The target was an HPt domain-containing protein from Puccinia graminis f. sp. tritici, the wheat stem rust fungus. The site was a mostly helical surface of mixed nonpolar, polar and charged residues, which a 94-residue minibinder met with its first and fourth helices.

Target sequence, possibly one domain of the protein: MSSGIINSLIIAEIAQHGYDHLESVIRSYLSRSIPTIRELERLVETSEYERLAEEANFLKRIAASMGVTRVHVLSTSIAIQSKSNPLRHEHLQLVQQIRLLQRQNSRAEEELLHILSSRRRR

Starting binder: MSEDEEFIRRVVEQIKHALSPDMLEKAVEYAKKAIKALKSEDPEKEVEKVLKEMEEELKKLGKSSSSGLSLDDMQFVKAVLIMFITAYRLEKEE

The two are predicted to dock like this:
Amino acid sequence: MSSGIINSLIIAEIAQHGYDHLESVIRSYLSRSIPTIRELERLVETSEYERLAEEANFLKRIAASMGVTRVHVLSTSIAIQSKSNPLRHEHLQLVQQIRLLQRQNSRAEEELLHILSSRRRR
Amino acid sequence: MSEDEEFIRRVVEQIKHALSPDMLEKAVEYAKKAIKALKSEDPEKEVEKVLKEMEEELKKLGKSSSSGLSLDDMQFVKAVLIMFITAYRLEKEE
Repeated sequence: MSSGIINSLIIAEIAQHGYDHLESVIRSYLSRSIPTIRELERLVETSEYERLAEEANFLKRIAASMGVTRVHVLSTSIAIQSKSNPLRHEHLQLVQQIRLLQRQNSRAEEELLHILSSRRRR
Repeated sequence: MSEDEEFIRRVVEQIKHALSPDMLEKAVEYAKKAIKALKSEDPEKEVEKVLKEMEEELKKLGKSSSSGLSLDDMQFVKAVLIMFITAYRLEKEE
């Protein structure tokens, strides 16, 4: 099941505060990350790069704290590129990276929910 | 050289759990090319060449997998490279 998407050391640290705390943090992450990525998709289509960078930086912070490393890296890269006044071919690359970000966050969701299911029954 | 290798190692340690061995090898390969470009007489132009080289590799993967890396894997490696280039520039400006 592990694919290197979730930093297990960070999960273990959060879990030290109890299952209810871990569940709260995971569900908060998912409830914020999913709409944020939809907003990134919308903002890149309208070329609103300043707002794109702001939303990407928000996602960067919550992904880092949750140990969702690929989302953290992708959102960091997207924020950087958005601030660099992207040209037309750079715009296409941003679109592709946001699509990858969505897929990686979907995989993270699956893994995070599996962690909750596994730990509750044990 | 040794200083540059240590910088690469520091960045890699933060994210290596998110990379397969093949992705890691590719990321290090491009990171070394990026440092050489950043130290050149025209860093902006040479960095652009490195990114275009990676983009050409991505196009080849879109037609068939040739190195055990998926298109998604290489797109992630590109995101790592962009982050790395920015981190290197910030480190040297201080």

All structures and binding changes were predicted by computer, not measured in the laboratory. Each variant was made from the reference, the best binder up to that point, and compared with it.

## A18G

With A18G, the predicted affinity for the target fell. In binder helix 1, A18 had rested against target T69 and made a backbone hydrogen bond to target R70. Glycine kept the bond but lost the packing, suggesting that the methyl group mattered, either as a contact or as support for the helix.

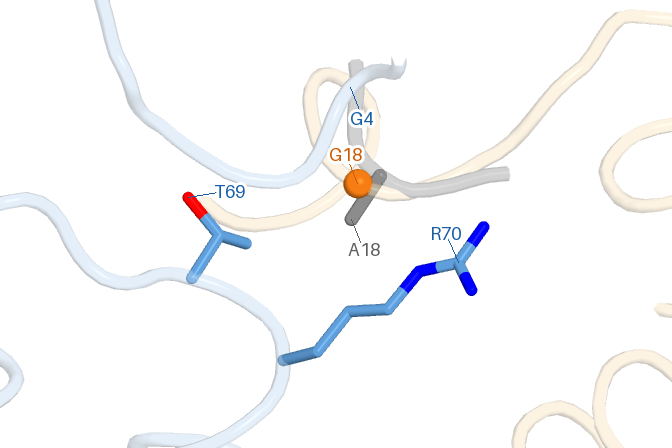
A18G beside target T69 and R70, with the old side chain in gray, the new residue in orange and target residues in blue. Only one of the repeated predictions is pictured each time, with dashes for its possible hydrogen bonds; only those that persist from model to model count as bonds in the text.

## F76E

The modelled interaction of the F76E variant lost much of the reference's strength. In binder helix 4, F76 had lain against target R70, V73 and L74. With glutamate, no reliable bound arrangement emerged, probably because a carboxylate could not replace a ring on this largely nonpolar patch.

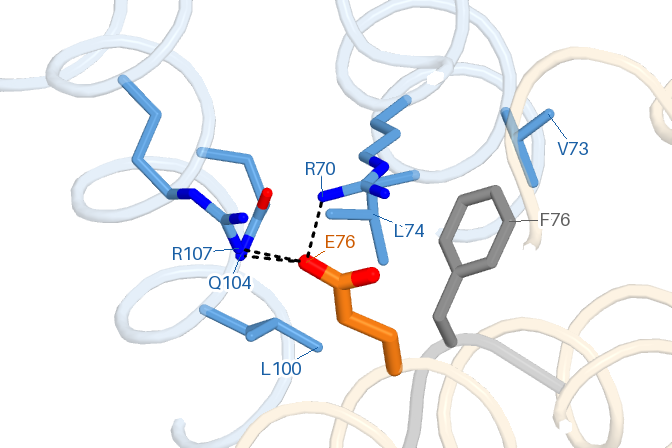
F76E near target R70, V73 and L74.

## M23T

The M23T variant's engagement with the target was predicted to fade. M23, in binder helix 2, had only grazed target R70, and threonine made no lasting contact. Some contacts formed elsewhere, but binder A18 lost its hydrogen bond to target R70 and binder M83 left target V73, pointing to an indirect cost.

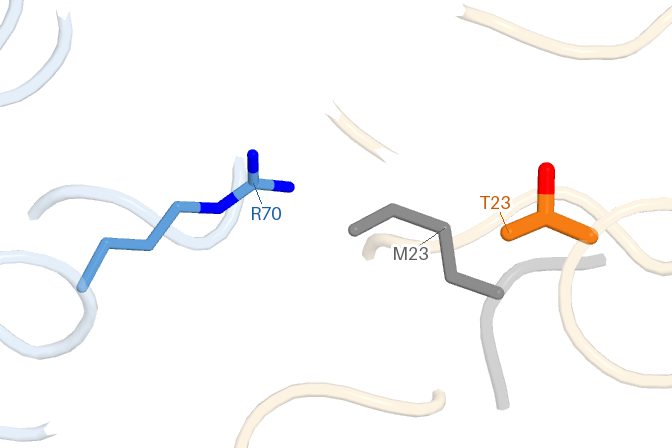
M23T near target R70.

## M23E+D72W+A79E

With M23E+D72W+A79E included, the binder was expected to fall far short of the reference. Binder E23 gained a salt bridge to target R70, and E79, in binder helix 4, a hydrogen bond to target Q97. On that helix, W72 lay against target L100 and R103 but lacked the aspartate's salt bridge to R103. The binder also shifted, losing its packing against target T76, I80 and Q81, which may have outweighed the gains.

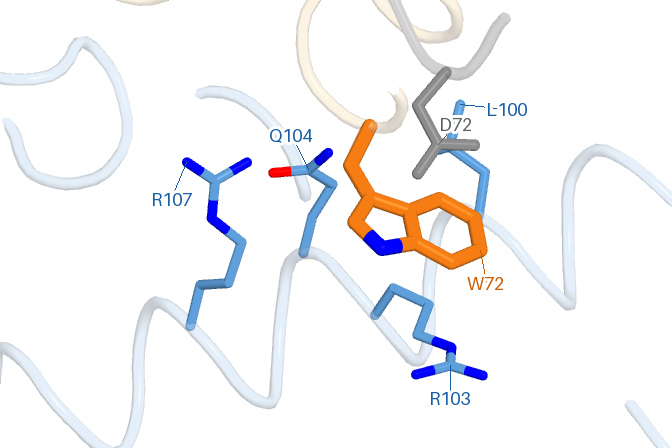
D72W among target L100, R103 and Q104.

## T86L

With T86L, computed affinity stayed about where it was. In binder helix 4, leucine kept the threonine's contact with target I80 and added Q81, while binder I82 let go of that glutamine. Neither this exchange nor new contacts near target L100 brought a clear benefit.

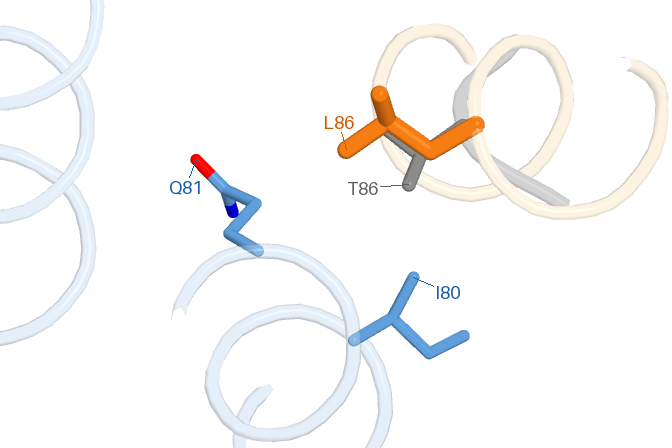
T86L beside target I80 and Q81, with the old binder superimposed on the new pose.

## D72Y+I82T+T86M

The D72Y+I82T+T86M variant's predicted interaction lost strength against the reference. Binder Y72 still met target L100 but could not form the salt bridge to R103. Binder T82 drew back from target Q81, which binder M86 now reached. The missing charge pair was a plausible cause, although no mutation was isolated.

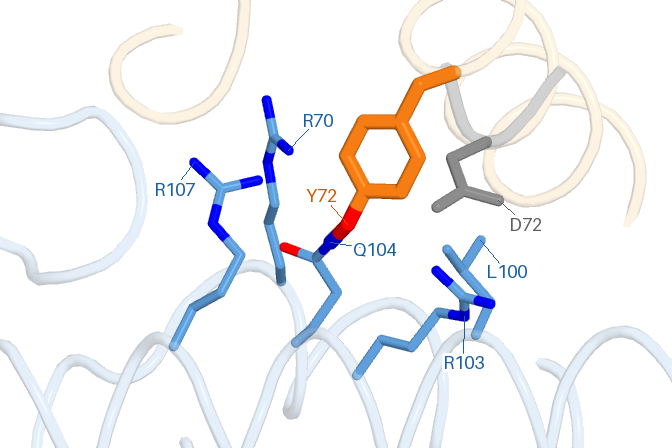
D72Y near target L100, R103 and R107.

## H17D+Q75E+A79I

Modelled engagement remained steady in the H17D+Q75E+A79I variant. In binder helix 1, D17 gave up the histidine's packing against target N7 and T69 and its hydrogen bond to T69. In binder helix 4, E75 formed a salt bridge to target R103, and the bulkier I79 settled against target L74 and Q97. Gains and losses may have cancelled.

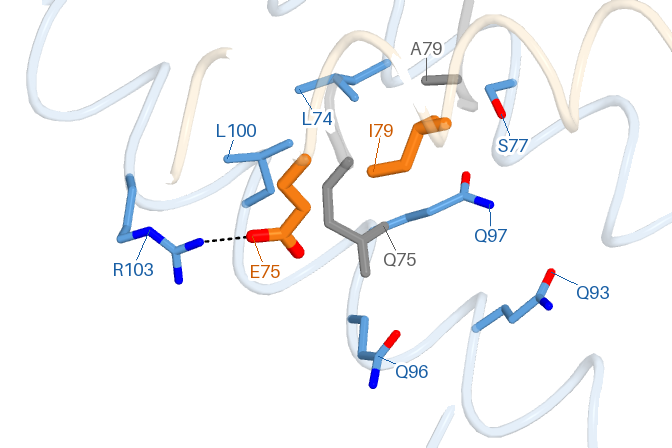
A79I and Q75E facing target L74, Q97, L100 and R103.

## F76K

Carrying F76K, the binder was predicted to underperform the reference by a wide margin. The ring that had covered target R70, V73 and L74 was gone, and the binder could not be placed with confidence. Since both charges fared badly here, the likely shared cause was the loss of a large hydrophobic group.

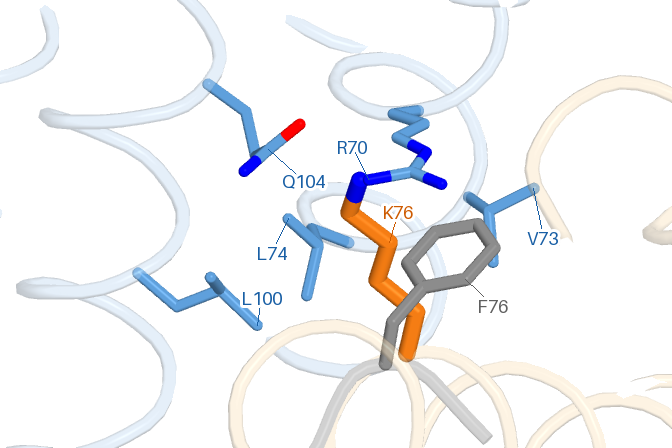
F76K near target R70, V73 and L74, with the variant superimposed on the earlier pose.

## M23Q+D72N+I82V

With M23Q+D72N+I82V, predicted affinity dropped sharply. Binder Q23 hydrogen-bonded to target R70, and binder V82 met target Q93 instead of Q81. Binder N72, similar to aspartate in shape but neutral, lost the salt bridge to target R103 and only brushed L100. This again suggested a role for the charge, though the other mutations may have contributed.

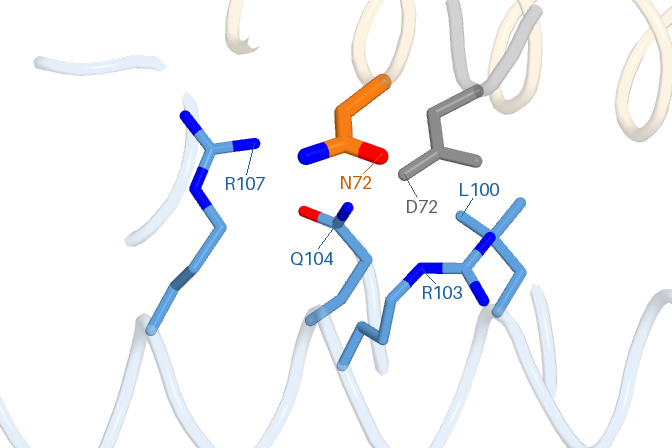
D72N beside target L100, R103, Q104 and R107.

## A18L+F76L+M83E

The computed interaction of the A18L+F76L+M83E variant was far weaker than the reference's. Binder L18 preserved the alanine's contacts. Binder L76 still met target R70 and L74, and binder E83 still met target T76, but both lost target V73. Uncovering that valine while bringing a charge nearby may have been costly.

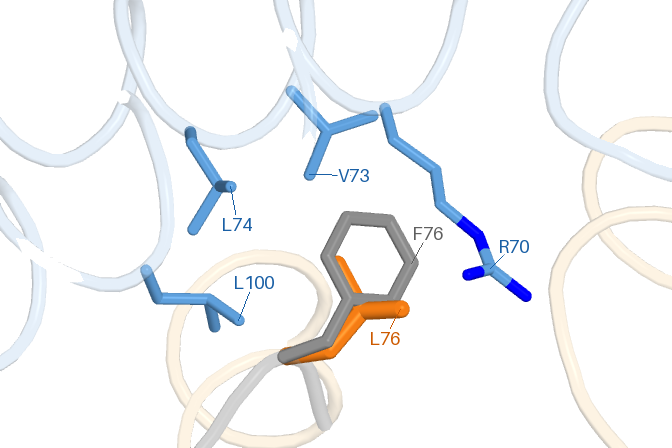
F76L near target R70, V73 and L74.

## M54L

The M54L variant's engagement was predicted to intensify, and it became the reference. Neither residue at this position in binder helix 3 touched the target consistently. Elsewhere, binder D72 added packing against target R103 and a hydrogen bond to Q104, binder Q75 reached target L100, and binder I82 left target Q81. Leucine may have adjusted the binder's internal packing, but the same contact changes had accompanied T86L without benefit, so they did not explain the gain.

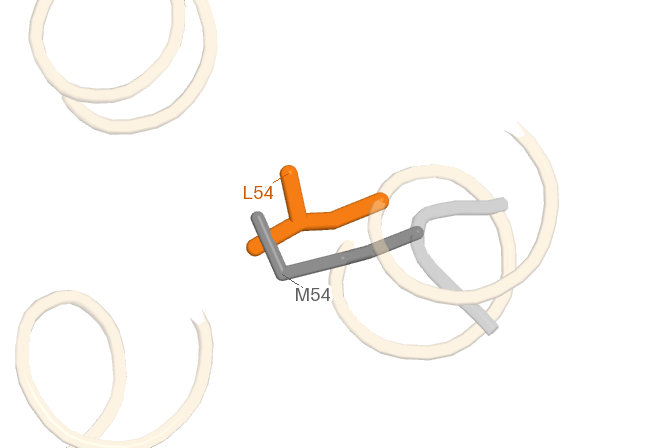
M54L, with the old binder superimposed on the new pose and no target residue near enough to draw.

## D22E

With D22E included, the binder was expected to track the new reference closely. Neither acid at this position in binder helix 2 held a contact with the target. Added packing between binder A18 and target R70 made no evident difference, and the mutation was not kept.

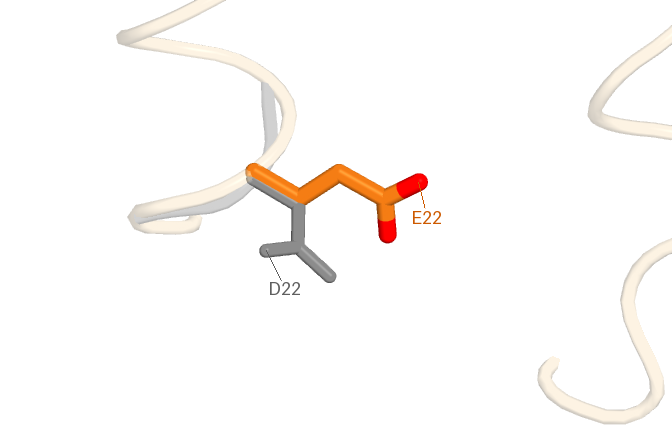
D22E, with no target residue near enough to draw.

## E48Q

With E48Q, predicted affinity was essentially unchanged, and the reference stood. This position in binder helix 3 had no regular partner on the target before or after, so its charge appeared dispensable.

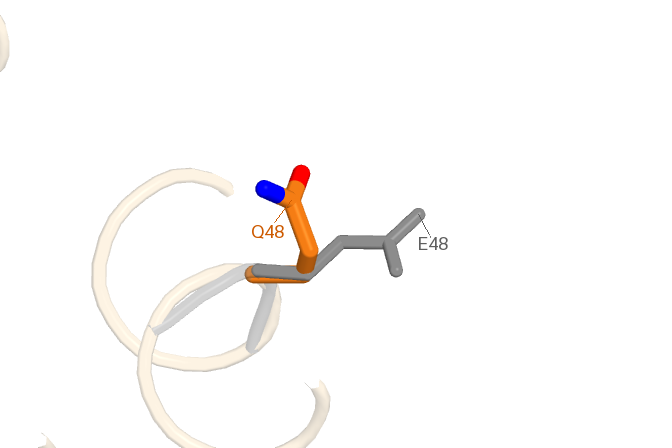
E48Q, with no target residue in view.

## Q75E+M83L+T86S

The modelled interaction of the Q75E+M83L+T86S variant gained strength, and these helix 4 mutations joined M54L in the reference. Binder E75 stayed against target L100 and turned the glutamine's hydrogen bond with target R103 into a salt bridge. Binder L83 kept target S77 but released V73 and T76, while binder S86 kept target I80 but released Q81. The new charge pair was an attractive explanation, yet Q75E was never tested alone and had earlier belonged to a variant that brought no gain.

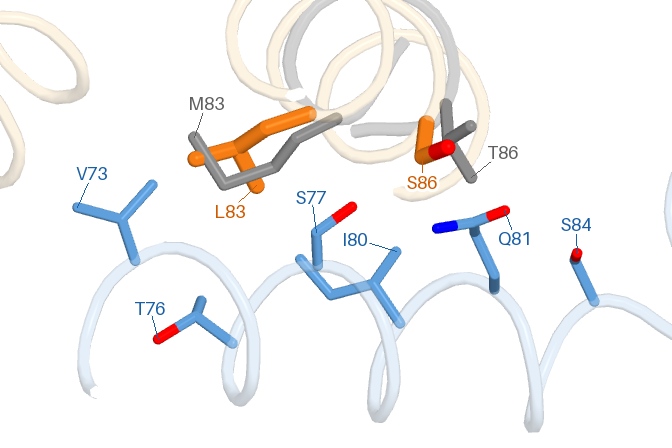
M83L and T86S along target V73, T76, S77, I80 and Q81.

## H17D+E48Q+A79S

The H17D+E48Q+A79S variant's computed engagement held steady, leaving the reference in place. Binder H17 by now only skimmed target G4, N7 and T69, so aspartate had little to lose. Binder Q48 scarcely reached target H89, and binder S79 traded the alanine's packing against target Q97 for a hydrogen bond, apparently an even exchange.

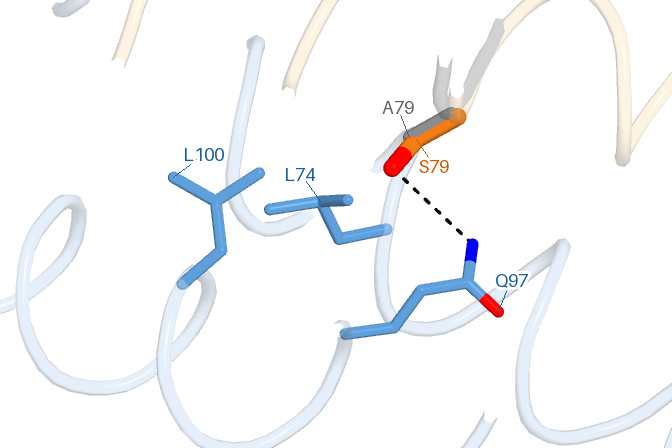
A79S near target L74, Q97 and L100.

## D72S+A79L+L83Y

Bearing D72S+A79L+L83Y, the binder was predicted to trail far behind the reference. No dependable complex emerged, so the new contacts were unknown. Serine removed the carboxylate that had paired with target R103, while leucine and tyrosine added bulk where the binder had met target Q97 and S77. Lost charge, crowding or both could have been responsible.

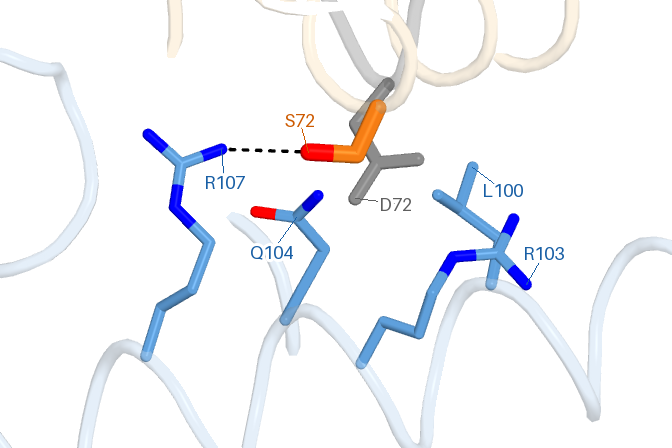
D72S near target L100, R103 and Q104.

## What the predictions favored

The best design was M54L+Q75E+M83L+T86S, predicted to bind far better than the starting binder through a confidently modelled interface.

Final binder: MSEDEEFIRRVVEQIKHALSPDMLEKAVEYAKKAIKALKSEDPEKEVEKVLKELEEELKKLGKSSSSGLSLDDMEFVKAVLILFISAYRLEKEE

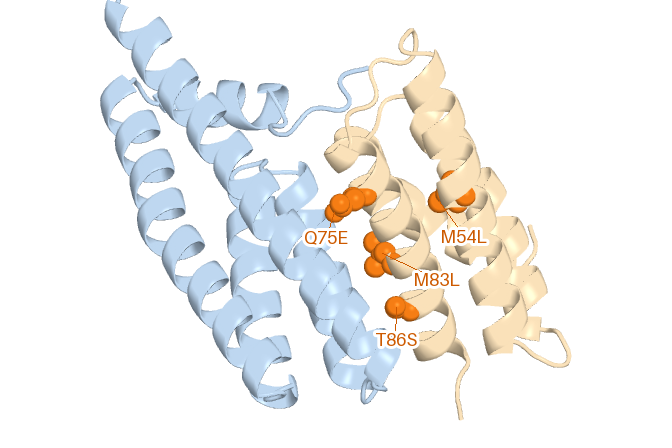
The final complex, with the target in pale blue, the binder in pale orange and the mutated side chains as orange spheres.

The predictions favored an interface carried by binder helix 4, with a hydrophobic anchor next to a cluster of acids. The ring of binder F76 covered target R70, V73, L74 and L100. Binder D72 and E75 paired with target R103, and binder D73, never mutated, with target R70 and R107. From helix 1, binder A18 supplied close packing and a backbone hydrogen bond at target T69 and R70. Away from the interface, leucine was preferred to methionine at binder position 54.

Binder positions 17, 79 and 86 were more permissive, and leucine served at 83, although most of that evidence came from combined mutations. The binder changes that the predictions disfavored were a charge at 76, glycine at 18, threonine at 23, and every tested combination that removed the acid at 72.